Biochemist: Which surface does this nanobody cover? The target is an HTH hxlR-type domain-containing protein from Actinomycetes.

Target sequence: MAGACPSRAVLEHVTSKWGSLTLTALSSEPARFGELRRTIGGISEKMLSQTLKSLESDGLVDRRVQSTTPLHVDYALTPSGQTVAQAVRTLVLAVYDVMPEVLKVADSA

Starting nanobody: EVQLVESGGGLVQAGESLRLSCAASGSIDVIVLMGWYRQPPGKQREGVAAIYRKGATEYAESVKGRFAISKANAKNTVYLQMNSLRPEDTAVYYCKVDWLLLDYWGQGTQVTVSS

This is the structural model for those sequences.
Amino acid sequence: MAGACPSRAVLEHVTSKWGSLTLTALSSEPARFGELRRTIGGISEKMLSQTLKSLESDGLVDRRVQSTTPLHVDYALTPSGQTVAQAVRTLVLAVYDVMPEVLKVADSA
Amino acid sequence: EVQLVESGGGLVQAGESLRLSCAASGSIDVIVLMGWYRQPPGKQREGVAAIYRKGATEYAESVKGRFAISKANAKNTVYLQMNSLRPEDTAVYYCKVDWLLLDYWGQGTQVTVSS
Repeated sequence: MAGACPSRAVLEHVTSKWGSLTLTALSSEPARFGELRRTIGGISEKMLSQTLKSLESDGLVDRRVQSTTPLHVDYALTPSGQTVAQAVRTLVLAVYDVMPEVLKVADSA
Repeated sequence: EVQLVESGGGLVQAGESLRLSCAASGSIDVIVLMGWYRQPPGKQREGVAAIYRKGATEYAESVKGRFAISKANAKNTVYLQMNSLRPEDTAVYYCKVDWLLLDYWGQGTQVTVSS
């Protein structure tokens, strides 16, 4: 396995704010660029484009040309992307489930 | 796309009660947190009450003991029972739903409490 580069880089991409949000948004259904922008509040066009390119380069997202007249492009999770998105979902559920305890600790600090 | 429908706002006298409801619909499968925020006139939006998917609740200090949040598990609906209303509770009340890392907001319902 290559040292720190490949797997650490992918881990950083998928756990980043925009990476995890994009994986989450695509987990229910494929989406076009504009749909993703609306779903992921606060993301700029540049940031979404960079995020999608990063996830595509990782093999987690497919950019699909559905037609060319008119041009219709959407994005979908690959099988590997589905695996990673499910892990992100599990992490988010776990965090929300423990928040009552986290908040009690914050109160006693 | 998620749609939130709020209802139950209105004009009431101090000391009276109102019940707000908010139903979430659309292509989402797990809501991890539902809650209510409010924006008083000329002020920033502030949290009021929240309920986690497993039932734990949180309240702003200013509403503890007067407001109660609850939900209908299978219907993705949250309720806010507001008792002993005061003029300072006057605000636009917003429903918020967290679907995993994504959040969605209702359009708001006006609550006005006259003295």

Structural biologist: A mostly helical one. CDR1 and CDR2 lie over target residues R89 to L103, while CDR3 reaches from there to S20, L21, T24, A25, T39 and I40. Numbering is sequential along each chain, without an antibody scheme. All structures and binding outcomes here are computed, not measured.

Biochemist: What does the first trial, Y52F+L101Q+L102F, do to the nanobody?

Structural biologist: Y52 in CDR2 rests on target Y96 and M99. In CDR3, L101 meets target S20, L21 and V92, and L102 meets L21, T24, A25, T39 and I40. The combination is predicted to weaken binding. No reliable pose emerges, so contacts cannot explain why. The start remains the working design.

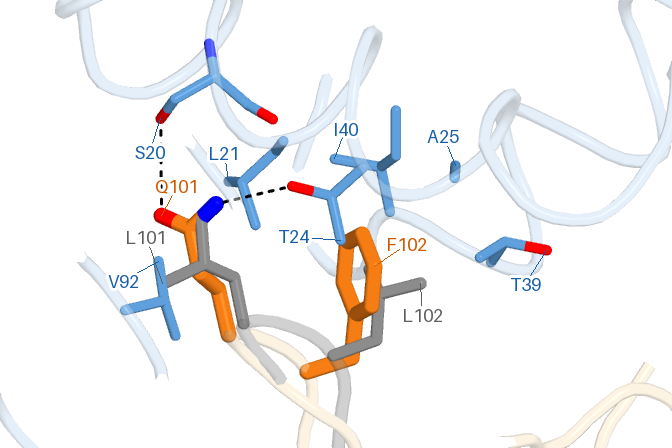
L102F and L101Q near target S20, L21, T24 and I40, with old side chains gray, new ones orange and target residues blue. Here and below, any dashes link polar atoms that lie close in one sampled model; the discussion ignores those that don't recur across predictions.

Biochemist: What about V32H+L33F in CDR1?

Structural biologist: Both original residues lean on target Y96. The variant scores far below the start, and its placement is uncertain. Two bulkier rings may crowd the tyrosine.

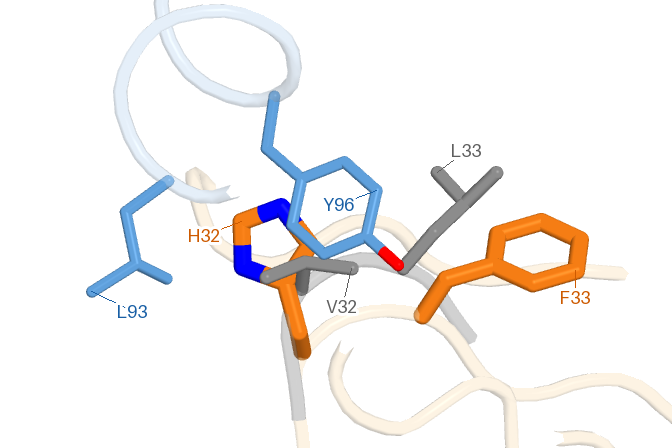
V32H and L33F beside target L93 and Y96.

Biochemist: And D29T+L100F?

Structural biologist: D29 in CDR1 forms a salt bridge with target R89, while L100 in CDR3 sits against T24, R89, V92 and L93. This pair is computed to be strongly unfavorable, with no dependable pose. Threonine lacks the charge for that bridge, and phenylalanine may fit the leucine's space poorly.

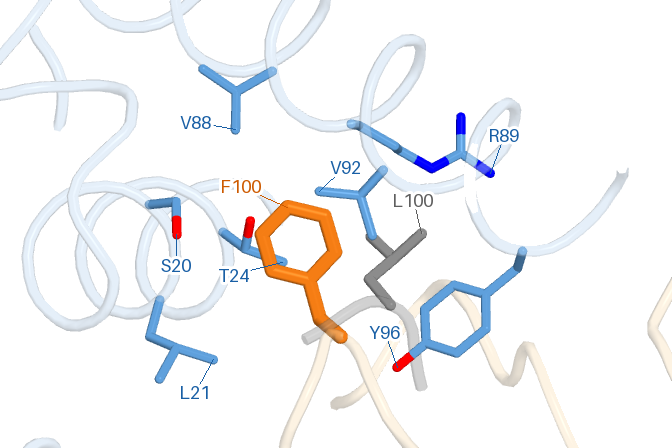
L100F among target T24, R89, V92 and Y96.

Biochemist: How does V32P+L102E fare?

Structural biologist: V32 touches target Y96, and L102 occupies the patch around L21 and I40. The variant is inferior by the score and cannot be placed confidently. Proline could distort CDR1, and a carboxylate probably suits that largely nonpolar patch badly.

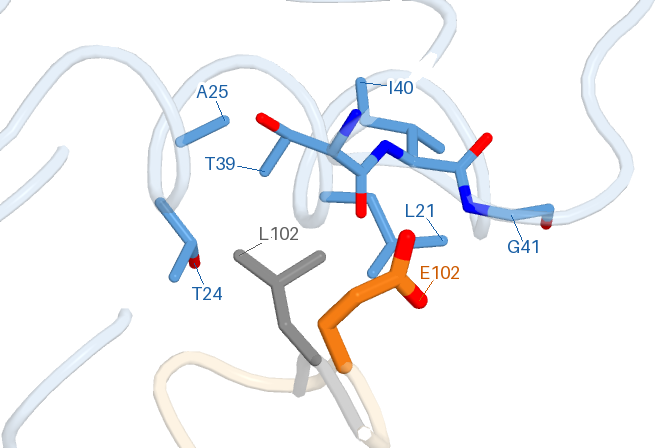
L102E near target L21, T24, A25, T39 and I40, with the variant laid onto the earlier design's pose.

Biochemist: What happens with Y52S+L101F?

Structural biologist: Y52 covers target Y96 and M99, and L101 lies by S20, L21 and V92. The replacements are predicted to diminish binding sharply. The pose is unresolved, but serine would give up the ring's broad surface, and phenylalanine may be too bulky at 101.

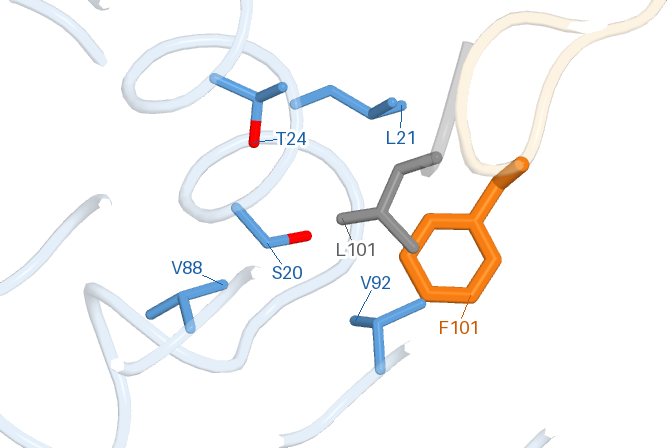
L101F near target S20, L21, T24 and V92.

Biochemist: Take R53E+D98N next.

Structural biologist: R53 in CDR2 lies against target L93 and pairs with D97, while D98 in CDR3 hydrogen-bonds to target Y96. This scores far below the start. With no trustworthy pose, I can only suspect repulsion between the new glutamate and D97.

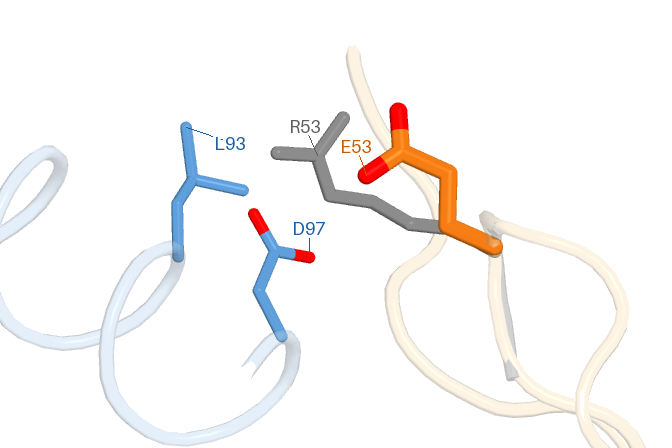
R53E near target L93 and D97, with the variant laid onto the earlier design's pose.

Biochemist: What of D98K+L100P+L101P, all in CDR3?

Structural biologist: D98 bonds to target Y96, and the two leucines flank target V92. The trio is computed to be unfavorable, and the model settles on no clear arrangement. Consecutive prolines might bend the loop out of shape.

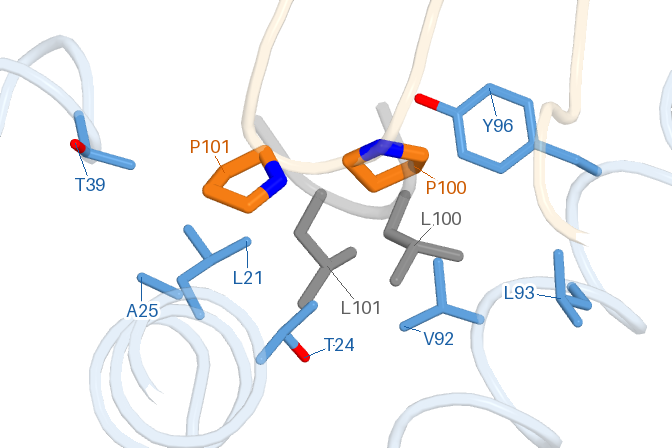
L100P and L101P near target L21, T24, V92 and L93.

Biochemist: And Y52L+L100P?

Structural biologist: Y52 contacts target Y96 and M99, and L100 bridges T24 and the helix carrying R89. The result is greatly inferior by the score. No convincing pose accompanies it, though losing a ring and constraining CDR3 could both contribute.

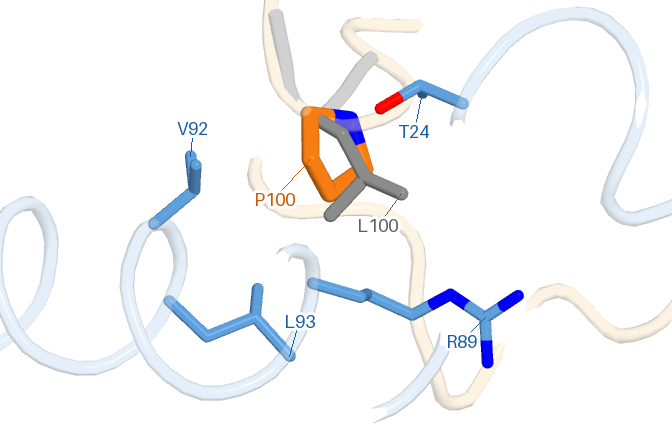
L100P beside target T24, R89, V92 and L93.

Biochemist: Where does S27E+Y52W+L100V land?

Structural biologist: The nanobody's S27, in CDR1, only grazes target S28 and E29. Y52 and L100 sit against target Y96 and V92, respectively. The set is predicted to weaken binding, without a credible pose. Tryptophan may be too large or valine too short, so the start is still the working design.

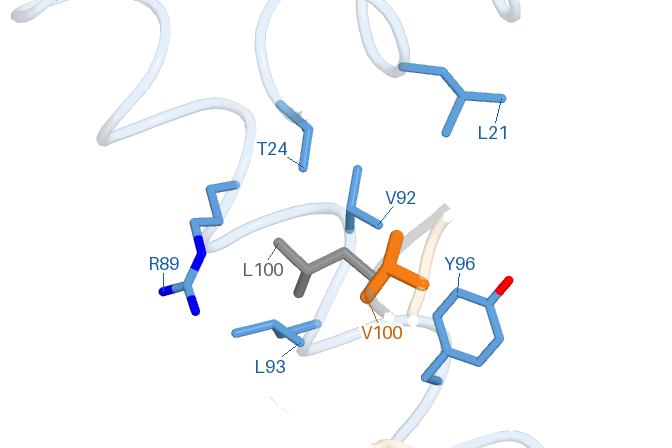
L100V near target T24, R89, V92 and L93.

Biochemist: What does D98T+L102F do?

Structural biologist: D98 has its hydrogen bond to target Y96, and L102 covers L21, T24, A25, T39 and I40. Together the replacements are predicted to strengthen binding, and this becomes the working design. T98 hardly reaches Y96, F102 keeps the leucine's partners, and the nanobody's L100 loses target L93. The ring may fill its patch more fully, or removing a charge near Y96 may help. Neither replacement can be credited alone.

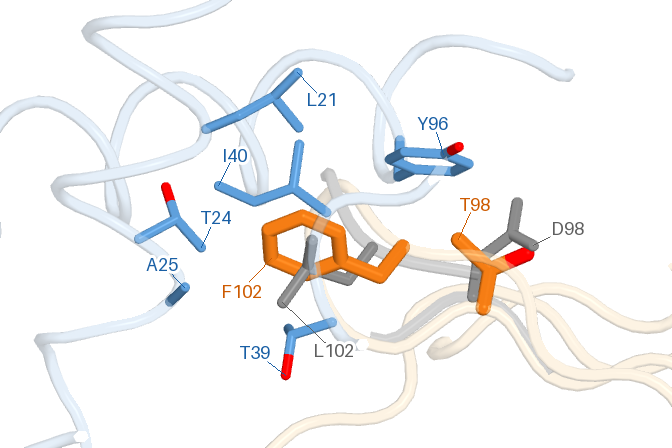
L102F and D98T with target L21, T24, A25, T39, I40 and Y96.

Biochemist: From there, what about T57K+T98K+F102L?

Structural biologist: T57 in CDR2 has no consistent partner, T98 skims target Y96, and F102 covers the patch from L21 to I40. The variant scores about level with the working design, which stays. K57 remains without a steady contact, K98 settles against Y96, and L102 loses L21 and I40. The nanobody's W99 and L100 gain packing on target T24 and L93, respectively. Gains and losses may cancel.

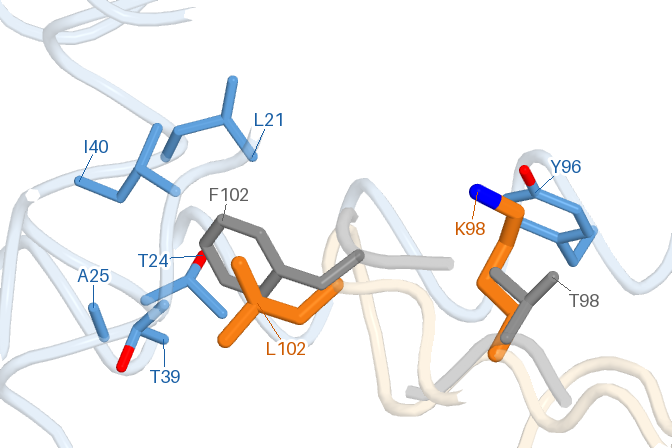
F102L and T98K with target L21, T24, I40 and Y96.

Biochemist: How about L33F+K54T?

Structural biologist: L33 rests on target Y96, and K54 in CDR2 forms a salt bridge with D97. These are computed to be highly unfavorable. F33 still meets Y96 and T54 still touches D97, but the bridge is gone. That loss is a plausible cause, although both trials containing L33F fare badly, so the ring may share the blame.

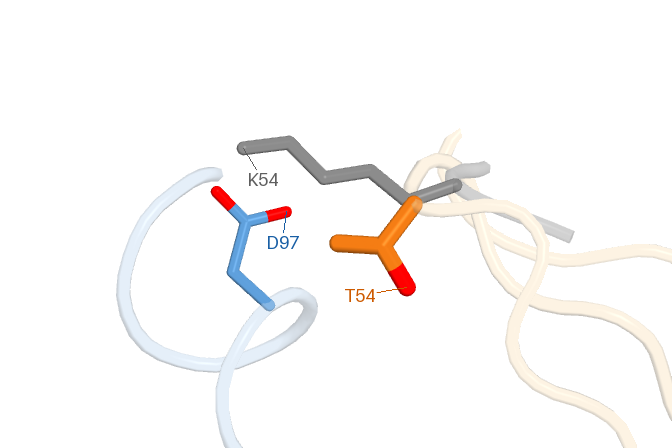
K54T beside target D97.

Biochemist: And Y52D+L100E+L101K?

Structural biologist: Here Y52 covers target Y96, M99 and P100. The nanobody's L100 meets T24, R89 and V92, and L101 meets S20, L21 and V92. The variant scores far below the working design and has no reliable placement. Burying charges against these mostly uncharged surfaces would probably be costly.

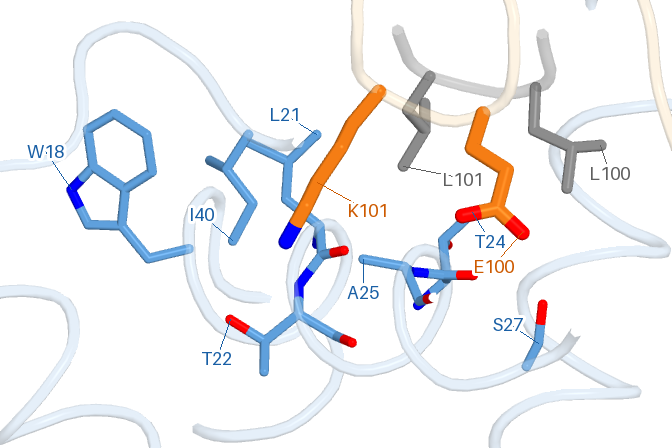
L100E and L101K near target W18, L21, T24 and I40, with the variant laid onto the earlier design's pose.

Biochemist: What follows from K54Y+Y104H?

Structural biologist: K54 pairs with target D97, while Y104 in CDR3 only brushes T39. The pair is predicted to diminish binding. Y54 lies against D97 without a salt bridge, and H104 has no steady partner. Target L93 loses the nanobody's R53 but regains its L100. As with K54T, the missing positive charge is a likely contributor, though not isolated.

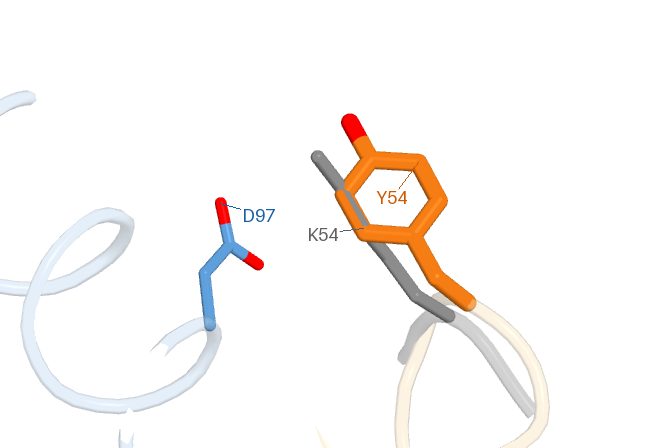
K54Y beside target D97.

Biochemist: What about Y52F+W99H+L101Q?

Structural biologist: Y52 lies on target Y96, M99 and P100. The nanobody's W99 now only skims T24, A25 and S28, and L101 meets S20, L21 and V92. This combination is predicted to boost binding greatly and becomes the working design. F52 extends its contacts to target L103, H99 makes no lasting contact, and the nanobody's L100 loses V92. Q101 lies against L21, T24 and V92 while hydrogen-bonding to T24 and the backbone of S20. Glutamine seems to suit this partly polar spot, and phenylalanine the nonpolar one.

Yet Y52F and L101Q also appear in the first trial, which scores below the start. That variant differs from this one only in lacking D98T and W99H, so the predicted benefit depends on context, perhaps the shape of CDR3.

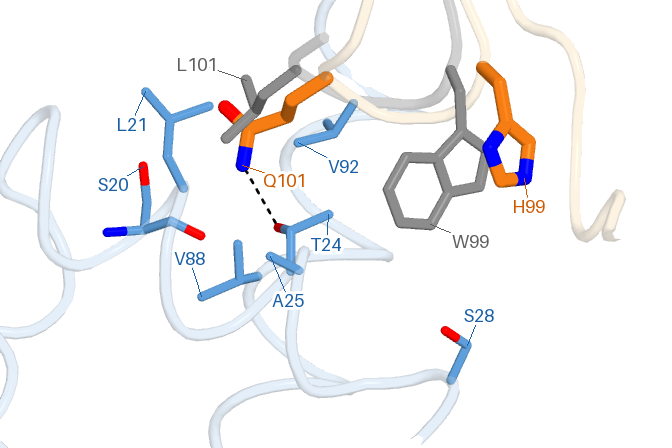
L101Q and W99H near target S20, L21, T24, S28 and V92.

Biochemist: On that background, what does V30T+F52K do?

Structural biologist: V30 in CDR1 touches target L93, and F52 spans Y96, M99, P100 and L103. The variant is far inferior by the score. T30 keeps L93 and adds a hydrogen bond to R89, but K52 merely grazes P100. The nanobody's A56, E58 and L100 lose target P100, L103 and T24, respectively. Losing the ring probably loosens CDR2 more than the new bond can offset.

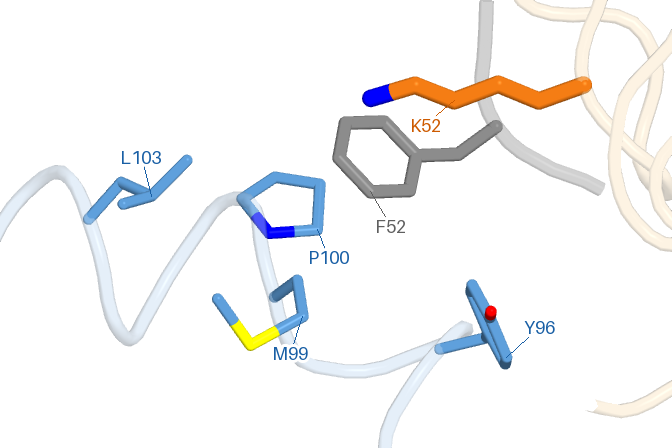
F52K near target Y96, M99, P100 and L103.

Biochemist: And V32T+F52Y?

Structural biologist: Both V32 and F52 contact target Y96, with F52 also covering M99, P100 and L103. The replacements are predicted to weaken binding severely. T32 retains Y96 and the nanobody's T98 gains it, but Y52 keeps only M99 and P100. E58 loses target L103, and Q101 loses its bond to the S20 backbone. Either added hydroxyl might disturb the fit, though tyrosine at 52 does reach Y96 in earlier designs.

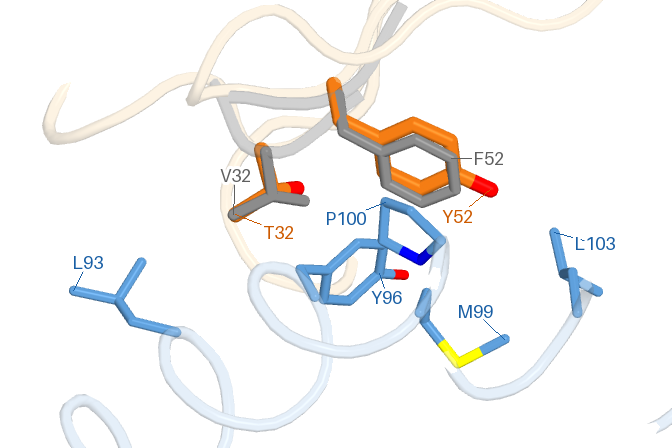
F52Y and V32T near target L93, Y96, M99, P100 and L103.

Biochemist: How does L33I+E58F+F102L compare?

Structural biologist: L33 meets target Y96, E58 in CDR2 meets L103, and F102 covers the patch from L21 to I40. It scores far below the working design. I33 keeps Y96, F58 adds target P100, and the nanobody's L100 regains V92 and L93. However, L102 loses L21 and I40, F52 loses Y96, and Q101 bonds to S20 without its former backbone link. Since F102L also occurs in a trial with little net change, a shift around F52 may matter, but the contacts single out no cause.

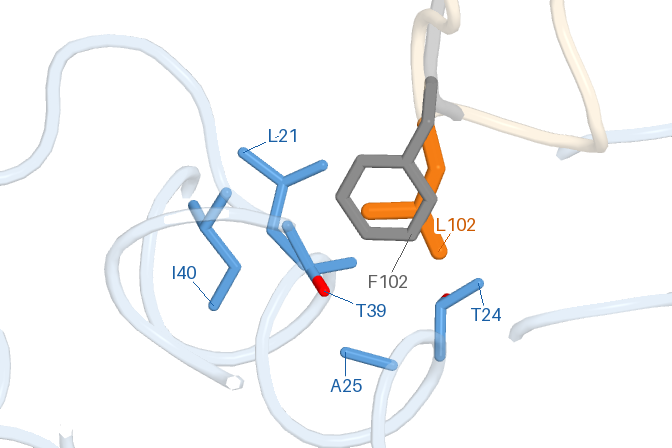
F102L near target L21, T24, A25, T39 and I40.

Biochemist: Which design is best overall?

Structural biologist: The one carrying Y52F+D98T+W99H+L101Q+L102F. It scores far above the start, and its interface is predicted with confidence.

Final nanobody: EVQLVESGGGLVQAGESLRLSCAASGSIDVIVLMGWYRQPPGKQREGVAAIFRKGATEYAESVKGRFAISKANAKNTVYLQMNSLRPEDTAVYYCKVTHLQFDYWGQGTQVTVSS

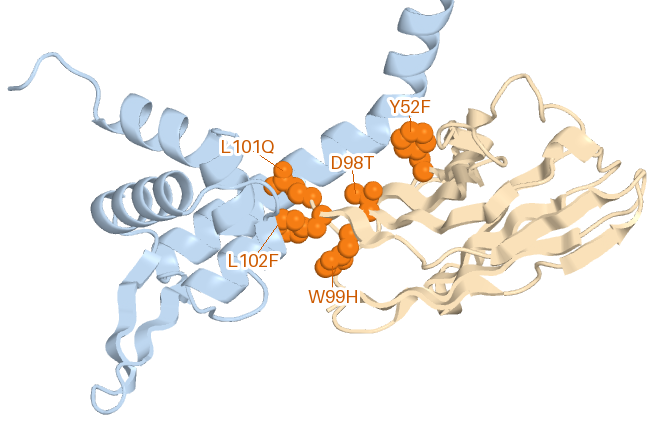
The whole final complex, with the target pale blue, the nanobody pale orange and side chains that differ from the start as orange spheres.

Biochemist: So what does this target want from a binder?

Structural biologist: The predictions favor nonpolar packing at both ends of the site, supported by matched polar groups. Phenylalanine at nanobody position 52 covers target Y96, M99, P100 and L103, while phenylalanine at 102 reaches L21 and I40, which leucine there holds less consistently. Aliphatic V30, V32 and L33 suit target L93 and Y96, and leucine at 100 suits T24 and R89. Glutamine at 101 offers hydrogen bonds to target S20 and T24, and is favored in the design that also has T98 and H99. Positive R53 and K54 complement target D97, and negative D29 complements R89.

The predictions disfavor variants with small or charged residues at 52, rings at 32 or 33, prolines in the contacting loops, charges at 100 through 102, or broken salt bridges. Every trial combines replacements, so these preferences are inferred, and each is best judged together with its neighbors.